Side-chain changes in a nanobody against a Lachnospiraceae DUF4397 protein

This site on a DUF4397 domain-containing protein from Lachnospiraceae asks a binder to cover two kinds of surface at once. Its strands display methionine, valine and isoleucine among charged residues, while its loops place a phenylalanine among small residues that offer little side chain to grip.

Target sequence: MMDFDQEDYGLIADSEEERSIGPFARVRFMHAASGYGPMNIHVDDLAVNQLNFGTASTFATIPDGFAMVTISSSRMPRVALIRRNMLFPAGSVLTAVIVNSPDGLDLKLIPEL

Starting nanobody sequence: QVQLQESGGGLVQAGESLRLSCAASGGTSSLKAAGWFRQAPGKEREFVASILLAIDVPYAMDFVKGRFTISRDNSKNTLYLQMNSLKPEDTAVYYCAASGNVVKLFTGEQADYWGQGTQVTVSS

Folding the sequences together gives this model.
Amino acid sequence: MMDFDQEDYGLIADSEEERSIGPFARVRFMHAASGYGPMNIHVDDLAVNQLNFGTASTFATIPDGFAMVTISSSRMPRVALIRRNMLFPAGSVLTAVIVNSPDGLDLKLIPEL
Amino acid sequence: QVQLQESGGGLVQAGESLRLSCAASGGTSSLKAAGWFRQAPGKEREFVASILLAIDVPYAMDFVKGRFTISRDNSKNTLYLQMNSLKPEDTAVYYCAASGNVVKLFTGEQADYWGQGTQVTVSS
Repeated sequence: MMDFDQEDYGLIADSEEERSIGPFARVRFMHAASGYGPMNIHVDDLAVNQLNFGTASTFATIPDGFAMVTISSSRMPRVALIRRNMLFPAGSVLTAVIVNSPDGLDLKLIPEL
Repeated sequence: QVQLQESGGGLVQAGESLRLSCAASGGTSSLKAAGWFRQAPGKEREFVASILLAIDVPYAMDFVKGRFTISRDNSKNTLYLQMNSLKPEDTAVYYCAASGNVVKLFTGEQADYWGQGTQVTVSS
């Protein structure tokens, strides 16, 4: 059903500069929630597994915009402890910190830039 | 260059409280984290607690959980460690530390800046 928009009319832009190349954000996660075991984190295709208390992941590149962030115990990875739609601005470099809260856990973003 | 000066150490009896202060001066606007380490005689220096300055979120090790509270006063560029229910095993030199890197103090890596330390002695 897409025979019109793929008619290969001469696109002026190179394939490297086609609209498919979008801006990105960079994010890493820190586990600062005392009393909790290792965590699993999912953001779209990004997965961080077995993030131990007192450690941080490496930076990963994700698309800009809103994304669902799911954090679970590594011991029970199907049970979300945090499920939150979060904004990742284009060009941002963020450290997302898992912290204690009165009701369990919270997630806070620290801009690095 | 950042300079850190601790104060508030001393001799106390077990079960008592003590409040340490760390005054920061110099180019402190570049700092991302600040915290406390301690070193008992004959032992390696160990991380105690830190605060992530941008979001004012504290983090402390399990061995001091519920007893020590880290805080700060931005108007005075001062970091505090409130130590309650002190035990003889808390006896150590306490060092203030700071870093321009969010994760260095958190992961126990070497901090960029250190104070000279303040002695805390807890008698039984």

All structures and outcomes here are predictions from a structural model and have not been verified by measurement. Numbering is sequential along each chain and follows no antibody scheme.

In the starting binder, CDR2 residues L52, I55 and V57 lie on the target's strands, and Y59 meets target F53. From CDR3, V102, V103 and F106 gather around target M30. This design is the first baseline, and mutations carry forward only when they improve on the baseline.

In round 1, under I55->F + V57->I, interaction with the target is predicted to be essentially unaffected. In the baseline, binder I55 rests on target K108 and I110, and binder V57 on target V99. The variant cannot be placed reliably, so how the larger side chains fit is unknown. The baseline stays.

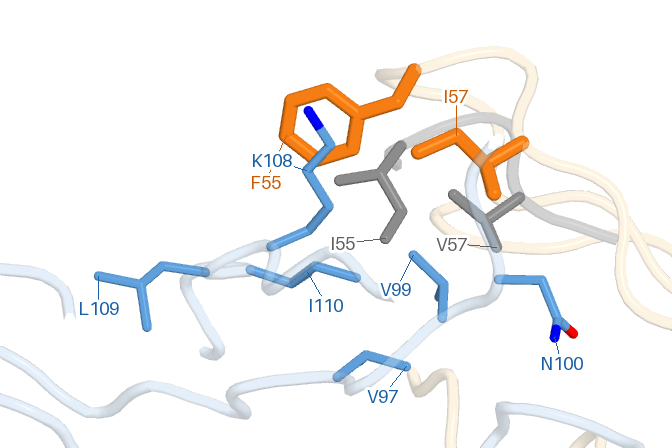
Binder I55->F + V57->I near target V99, K108 and I110, with old side chains gray, new ones orange and target residues blue. Throughout, dashed lines are the polar contacts of just the one model drawn; a bond that most other predictions lack is treated as absent in the text.

In round 2, V57->M produces weaker predicted binding. A long, flexible side chain may suit target V99 less well than compact valine, although there is no dependable pose to confirm this. Valine is retained.

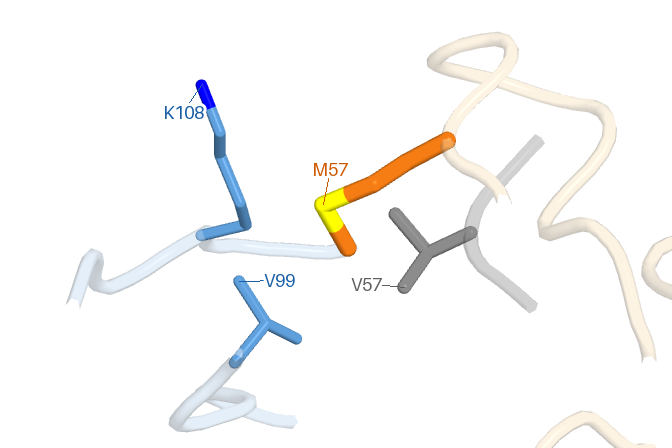
Binder V57->M beside target V99 and K108.

In round 3, the L52->Y variant is expected to recognize the target more poorly. Binder L52 sits among target M30, V97 and I110, a nonpolar cluster that may not accommodate a bulky ring with a hydroxyl. The tyrosine's placement is uncertain, and leucine stays.

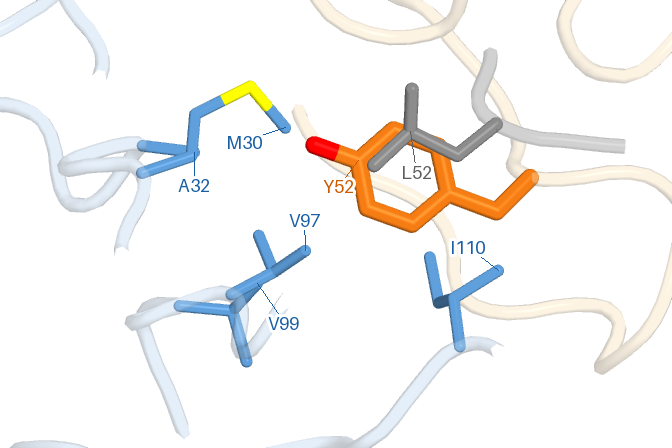
Binder L52->Y with target M30, V97 and I110.

In round 4, with I55->G + V103->A, modelled engagement of the target wanes. The mutations remove carbon that lay against target K108 and I110 and against target R28 and M30, respectively. Lost packing is a plausible cause, but the pose is unresolved and neither change is tested alone. Both are dropped.

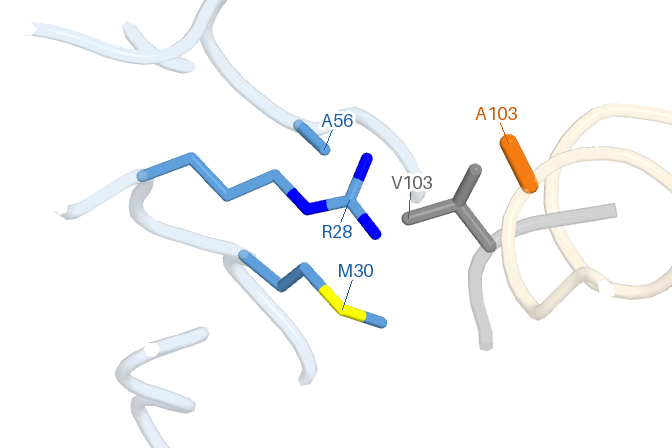
Binder V103->A near target R28, M30 and A56, with the variant laid onto the earlier pose.

In round 5, L52->V + I55->F is predicted to be detrimental to binding. Valine may fall short of target M30, V97 and I110, which leucine reaches. With no reliable pose and a second mutation present, this remains conjecture. The baseline is unchanged.

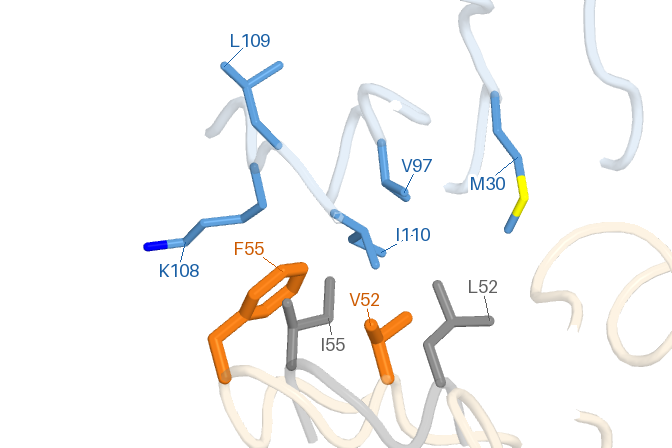
Binder L52->V + I55->F with target M30, V97, K108 and I110.

In round 6, under K104->L, interaction with the target is predicted to be strongly favored. Binder K104 has no steady partner, whereas leucine settles on target A32 and F53, probably because an uncharged side chain suits this nonpolar loop surface. The pose shifts, bringing binder A54 onto target I110 and binder L105 onto target G54. Binder V103 leaves target R28, and binder F106 leaves target M30 and A32. This variant becomes the baseline.

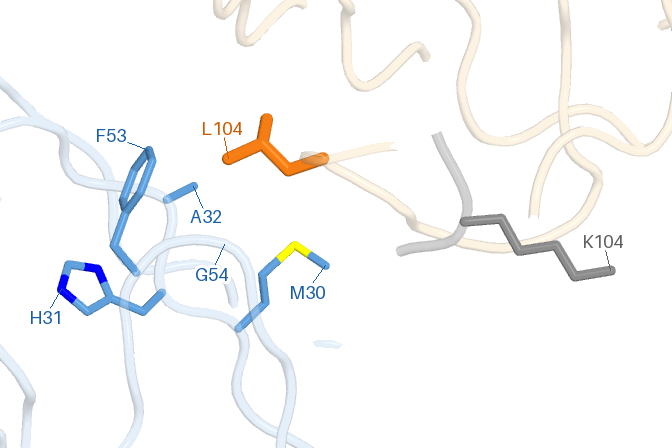
Binder K104->L near target A32, F53 and G54, with the old binder laid onto the new pose.

In round 7, K32->A + L104->F produces weaker predicted binding. Phenylalanine keeps leucine's partners and adds target M30 and G54, and the backbone of binder V102 gains a hydrogen bond to target R28. However, the hydrogen bond from binder K32 to the backbone of target P111 disappears. Either that loss or the rigid ring could be responsible, and neither mutation is kept.

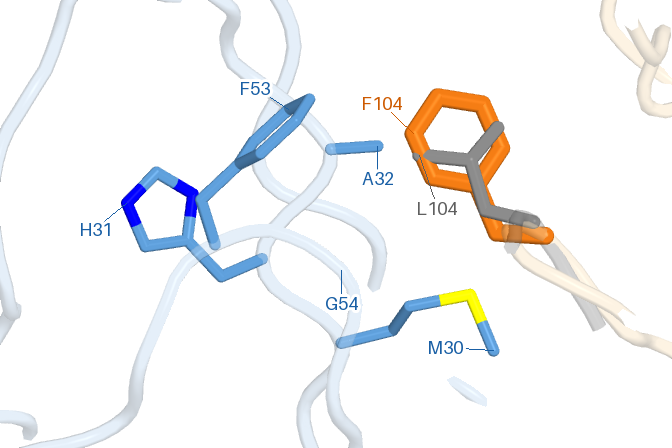
Binder L104->F with target M30, A32, F53 and G54.

In round 8, the Y59->R variant is expected to recognize the target far more poorly. Binder Y59 lies against target F53, and a flexible, charged side chain probably replaces that aromatic contact badly. The variant's pose is uncertain, and tyrosine stays.

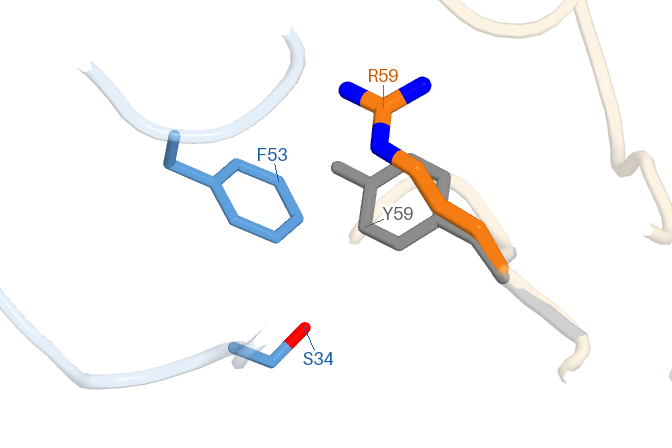
Binder Y59->R near target S34 and F53, with the variant laid onto the earlier pose.

In round 9, with Y59->F + V102->I, modelled engagement falls sharply. In a shifted pose, binder F59 keeps target F53 and adds M30 and A32, while binder residue 102 keeps target I110 but trades M30 for T95 and E112. Binder N101 gains a hydrogen bond to target R28, but binder K32, A54 and I55 lose target P111, I110 and V97, respectively. These conservative changes together appear to unseat part of CDR2, and both are discarded.

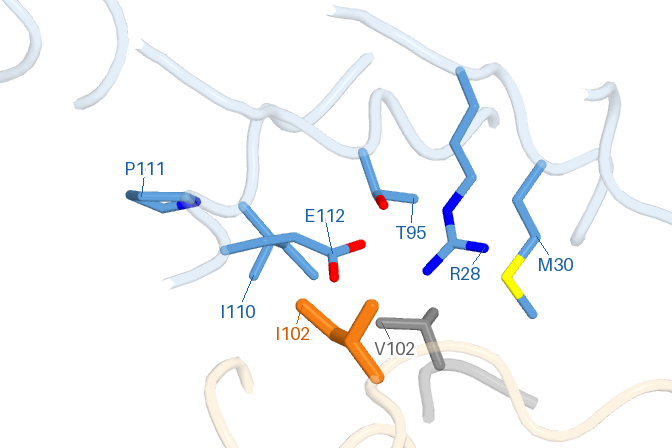
Binder V102->I with target M30, T95, I110 and E112.

In round 10, Y59->L + L104->V is predicted to be highly detrimental to binding. Binder L59 meets target A32, and binder V104 meets target M30 and G54, so both positions let go of target F53. Uncovering that ring may explain the decline, although binder K32 and L105 also lose target P111 and G54, respectively. The baseline stands.

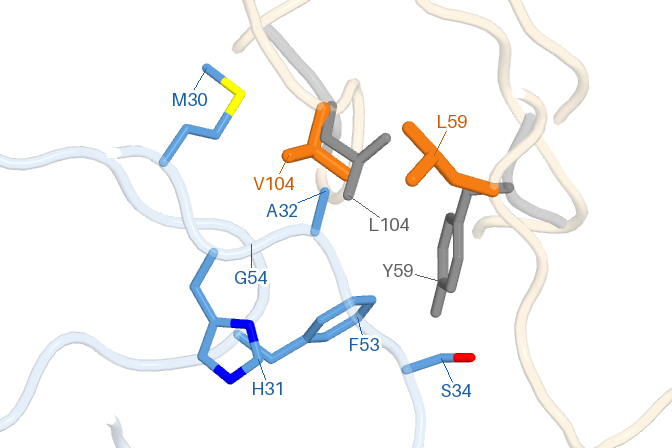
Binder Y59->L + L104->V near target M30, A32, F53 and G54.

In round 11, under L104->M + L105->N, interaction with the target is predicted to be favored. Where binder L104 touched target A32 and F53, methionine extends across M30, H31, A32, G54 and T55. Binder L105 lay on target F53 and G54, whereas asparagine only grazes G54. Binder Y59 gains target G54, and binder V102 gains target E112 and a backbone hydrogen bond to target R28, while binder K32 releases target P111. Flexible, unbranched methionine plausibly follows this surface more closely, but the gain belongs to the pair. Both enter the baseline.

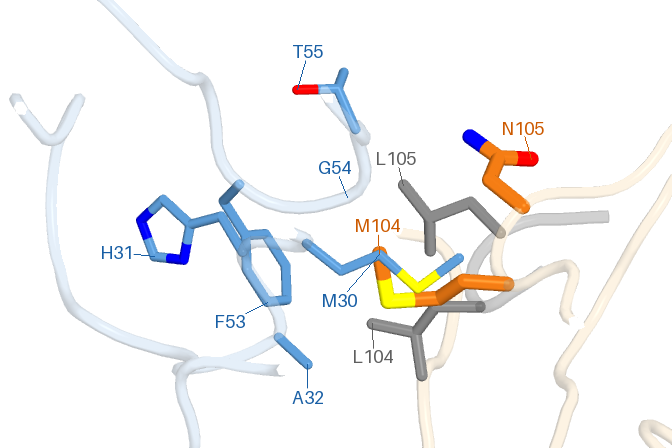
Binder L104->M + L105->N with target M30, H31, A32, F53, G54 and T55.

In round 12, M104->T + N105->L produces much weaker predicted binding. Neither new residue holds a steady contact, the pose shifts, and binder Y59 leaves target F53 and G54. Because an earlier baseline carried L105, the likelier cause is that short, polar threonine cannot cover the surface methionine did. Neither is kept.

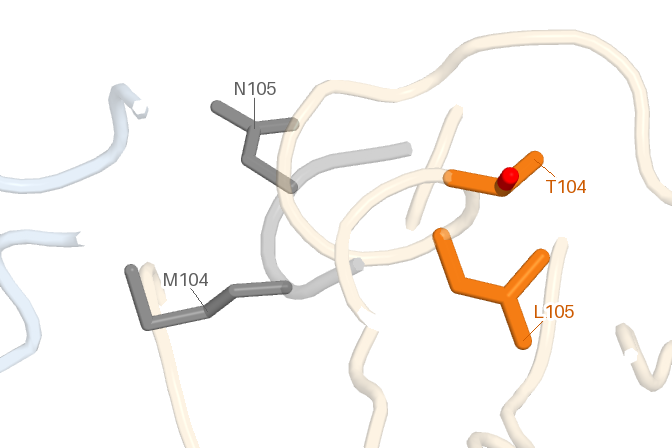
Binder M104->T + N105->L, with the old binder laid onto the new pose and no target residue close enough to draw.

In round 13, the L52->I variant is expected to recognize the target more poorly. Leucine presses on target V97 and I110, whereas isoleucine only brushes these and M30. The side chains are isomers, so the branch position probably matters. Leucine stays.

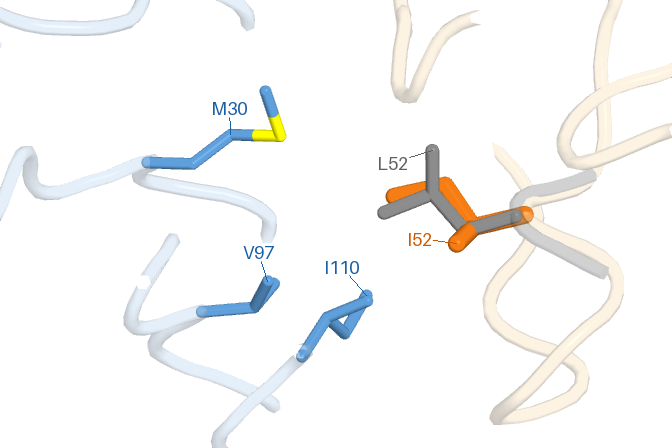
Binder L52->I beside target M30, V97 and I110.

In round 14, with I55->V + V57->L, modelled engagement drops steeply. The shorter binder V55 keeps target K108 and I110 but loses V97, while binder L57 still meets target V99. Binder L52 also loses target I110, suggesting that these CDR2 side chains fit the strands as a unit. The baseline is retained.

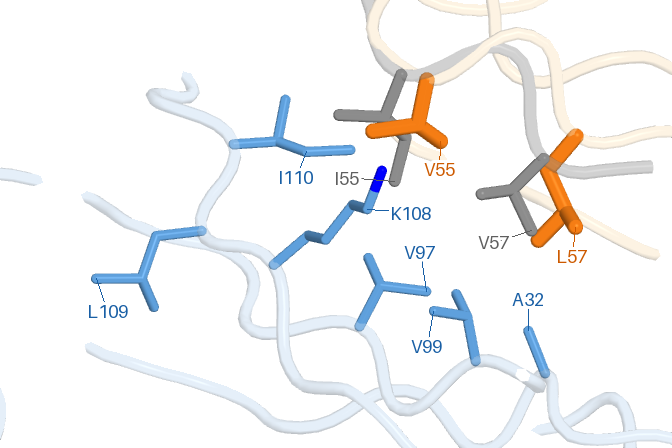
Binder I55->V + V57->L with target V97, V99, K108 and I110.

In round 15, V57->T + Q110->R is predicted to be highly detrimental to binding. Threonine still meets target V99 but brings a hydroxyl to a nonpolar contact, a possible cost. Binder residue 110 has no steady partner before or after. The pose shifts, and binder A54, I55 and Y59 lose target I110, V97 and G54, respectively. A new salt bridge from binder K32 to target E112 apparently does not compensate, and both mutations are dropped.

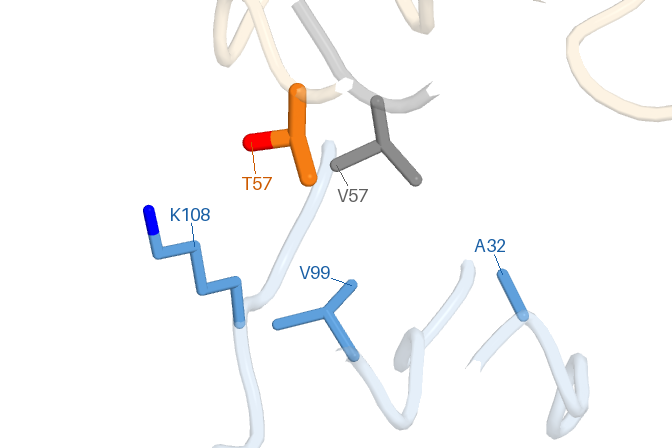
Binder V57->T near target A32, V99 and K108.

In round 16, under Y59->R, now on the baseline carrying M104 and N105, interaction is predicted to be strongly disfavored. Tyrosine covers target F53 and G54, whereas arginine merely skims G54. Binder M104 also loses target H31 and T55, and binder L52 loses target I110, suggesting that the ring steadies other contacts. Tyrosine is retained.

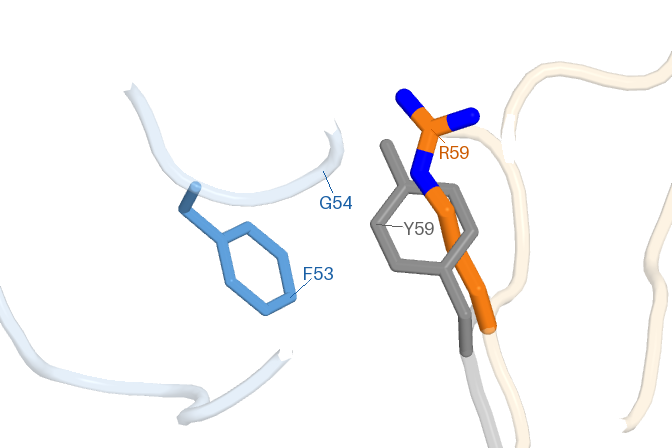
Binder Y59->R with target F53 and G54.

The best design is that of round 11, which differs from the start by K104->M + L105->N. It is predicted to bind far better than the starting nanobody, and its interface is modelled with confidence.

Final sequence: QVQLQESGGGLVQAGESLRLSCAASGGTSSLKAAGWFRQAPGKEREFVASILLAIDVPYAMDFVKGRFTISRDNSKNTLYLQMNSLKPEDTAVYYCAASGNVVMNFTGEQADYWGQGTQVTVSS

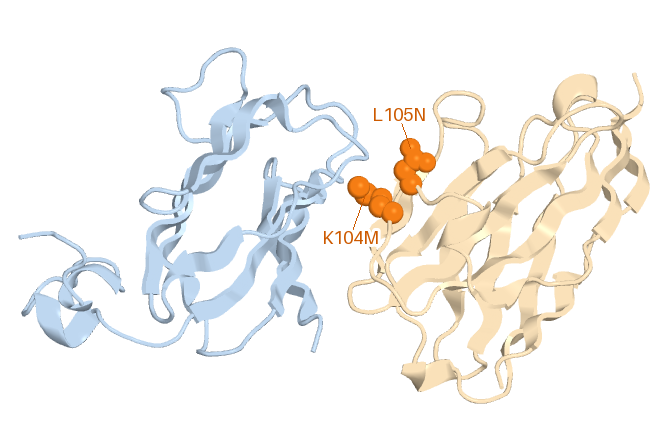
The final complex, with the target pale blue, the binder pale orange and the side chains from K104->M + L105->N as orange spheres.

The predictions favor closely fitted, largely nonpolar coverage of both strands and loops. In CDR3, binder position 104 does best with a long hydrophobic side chain: methionine, alongside N105, spans target M30 to A32 and reaches G54 and T55. Binder V102 adds packing around target M30 and I110 and a backbone hydrogen bond to target R28. In CDR2, the preference is for tyrosine at 59 against target F53, with aliphatic L52, A54, I55 and V57 over target V97, V99, K108 and I110.

The predictions argue against arginine at binder position 59, lysine at 104, tyrosine or isoleucine at 52, and methionine at 57. Short side chains at 55 or 104 and a polar one at 57 also look unfavorable, although that evidence comes only from paired mutations. A new hydrogen bond or salt bridge is not expected to make up for disturbing the nonpolar fit.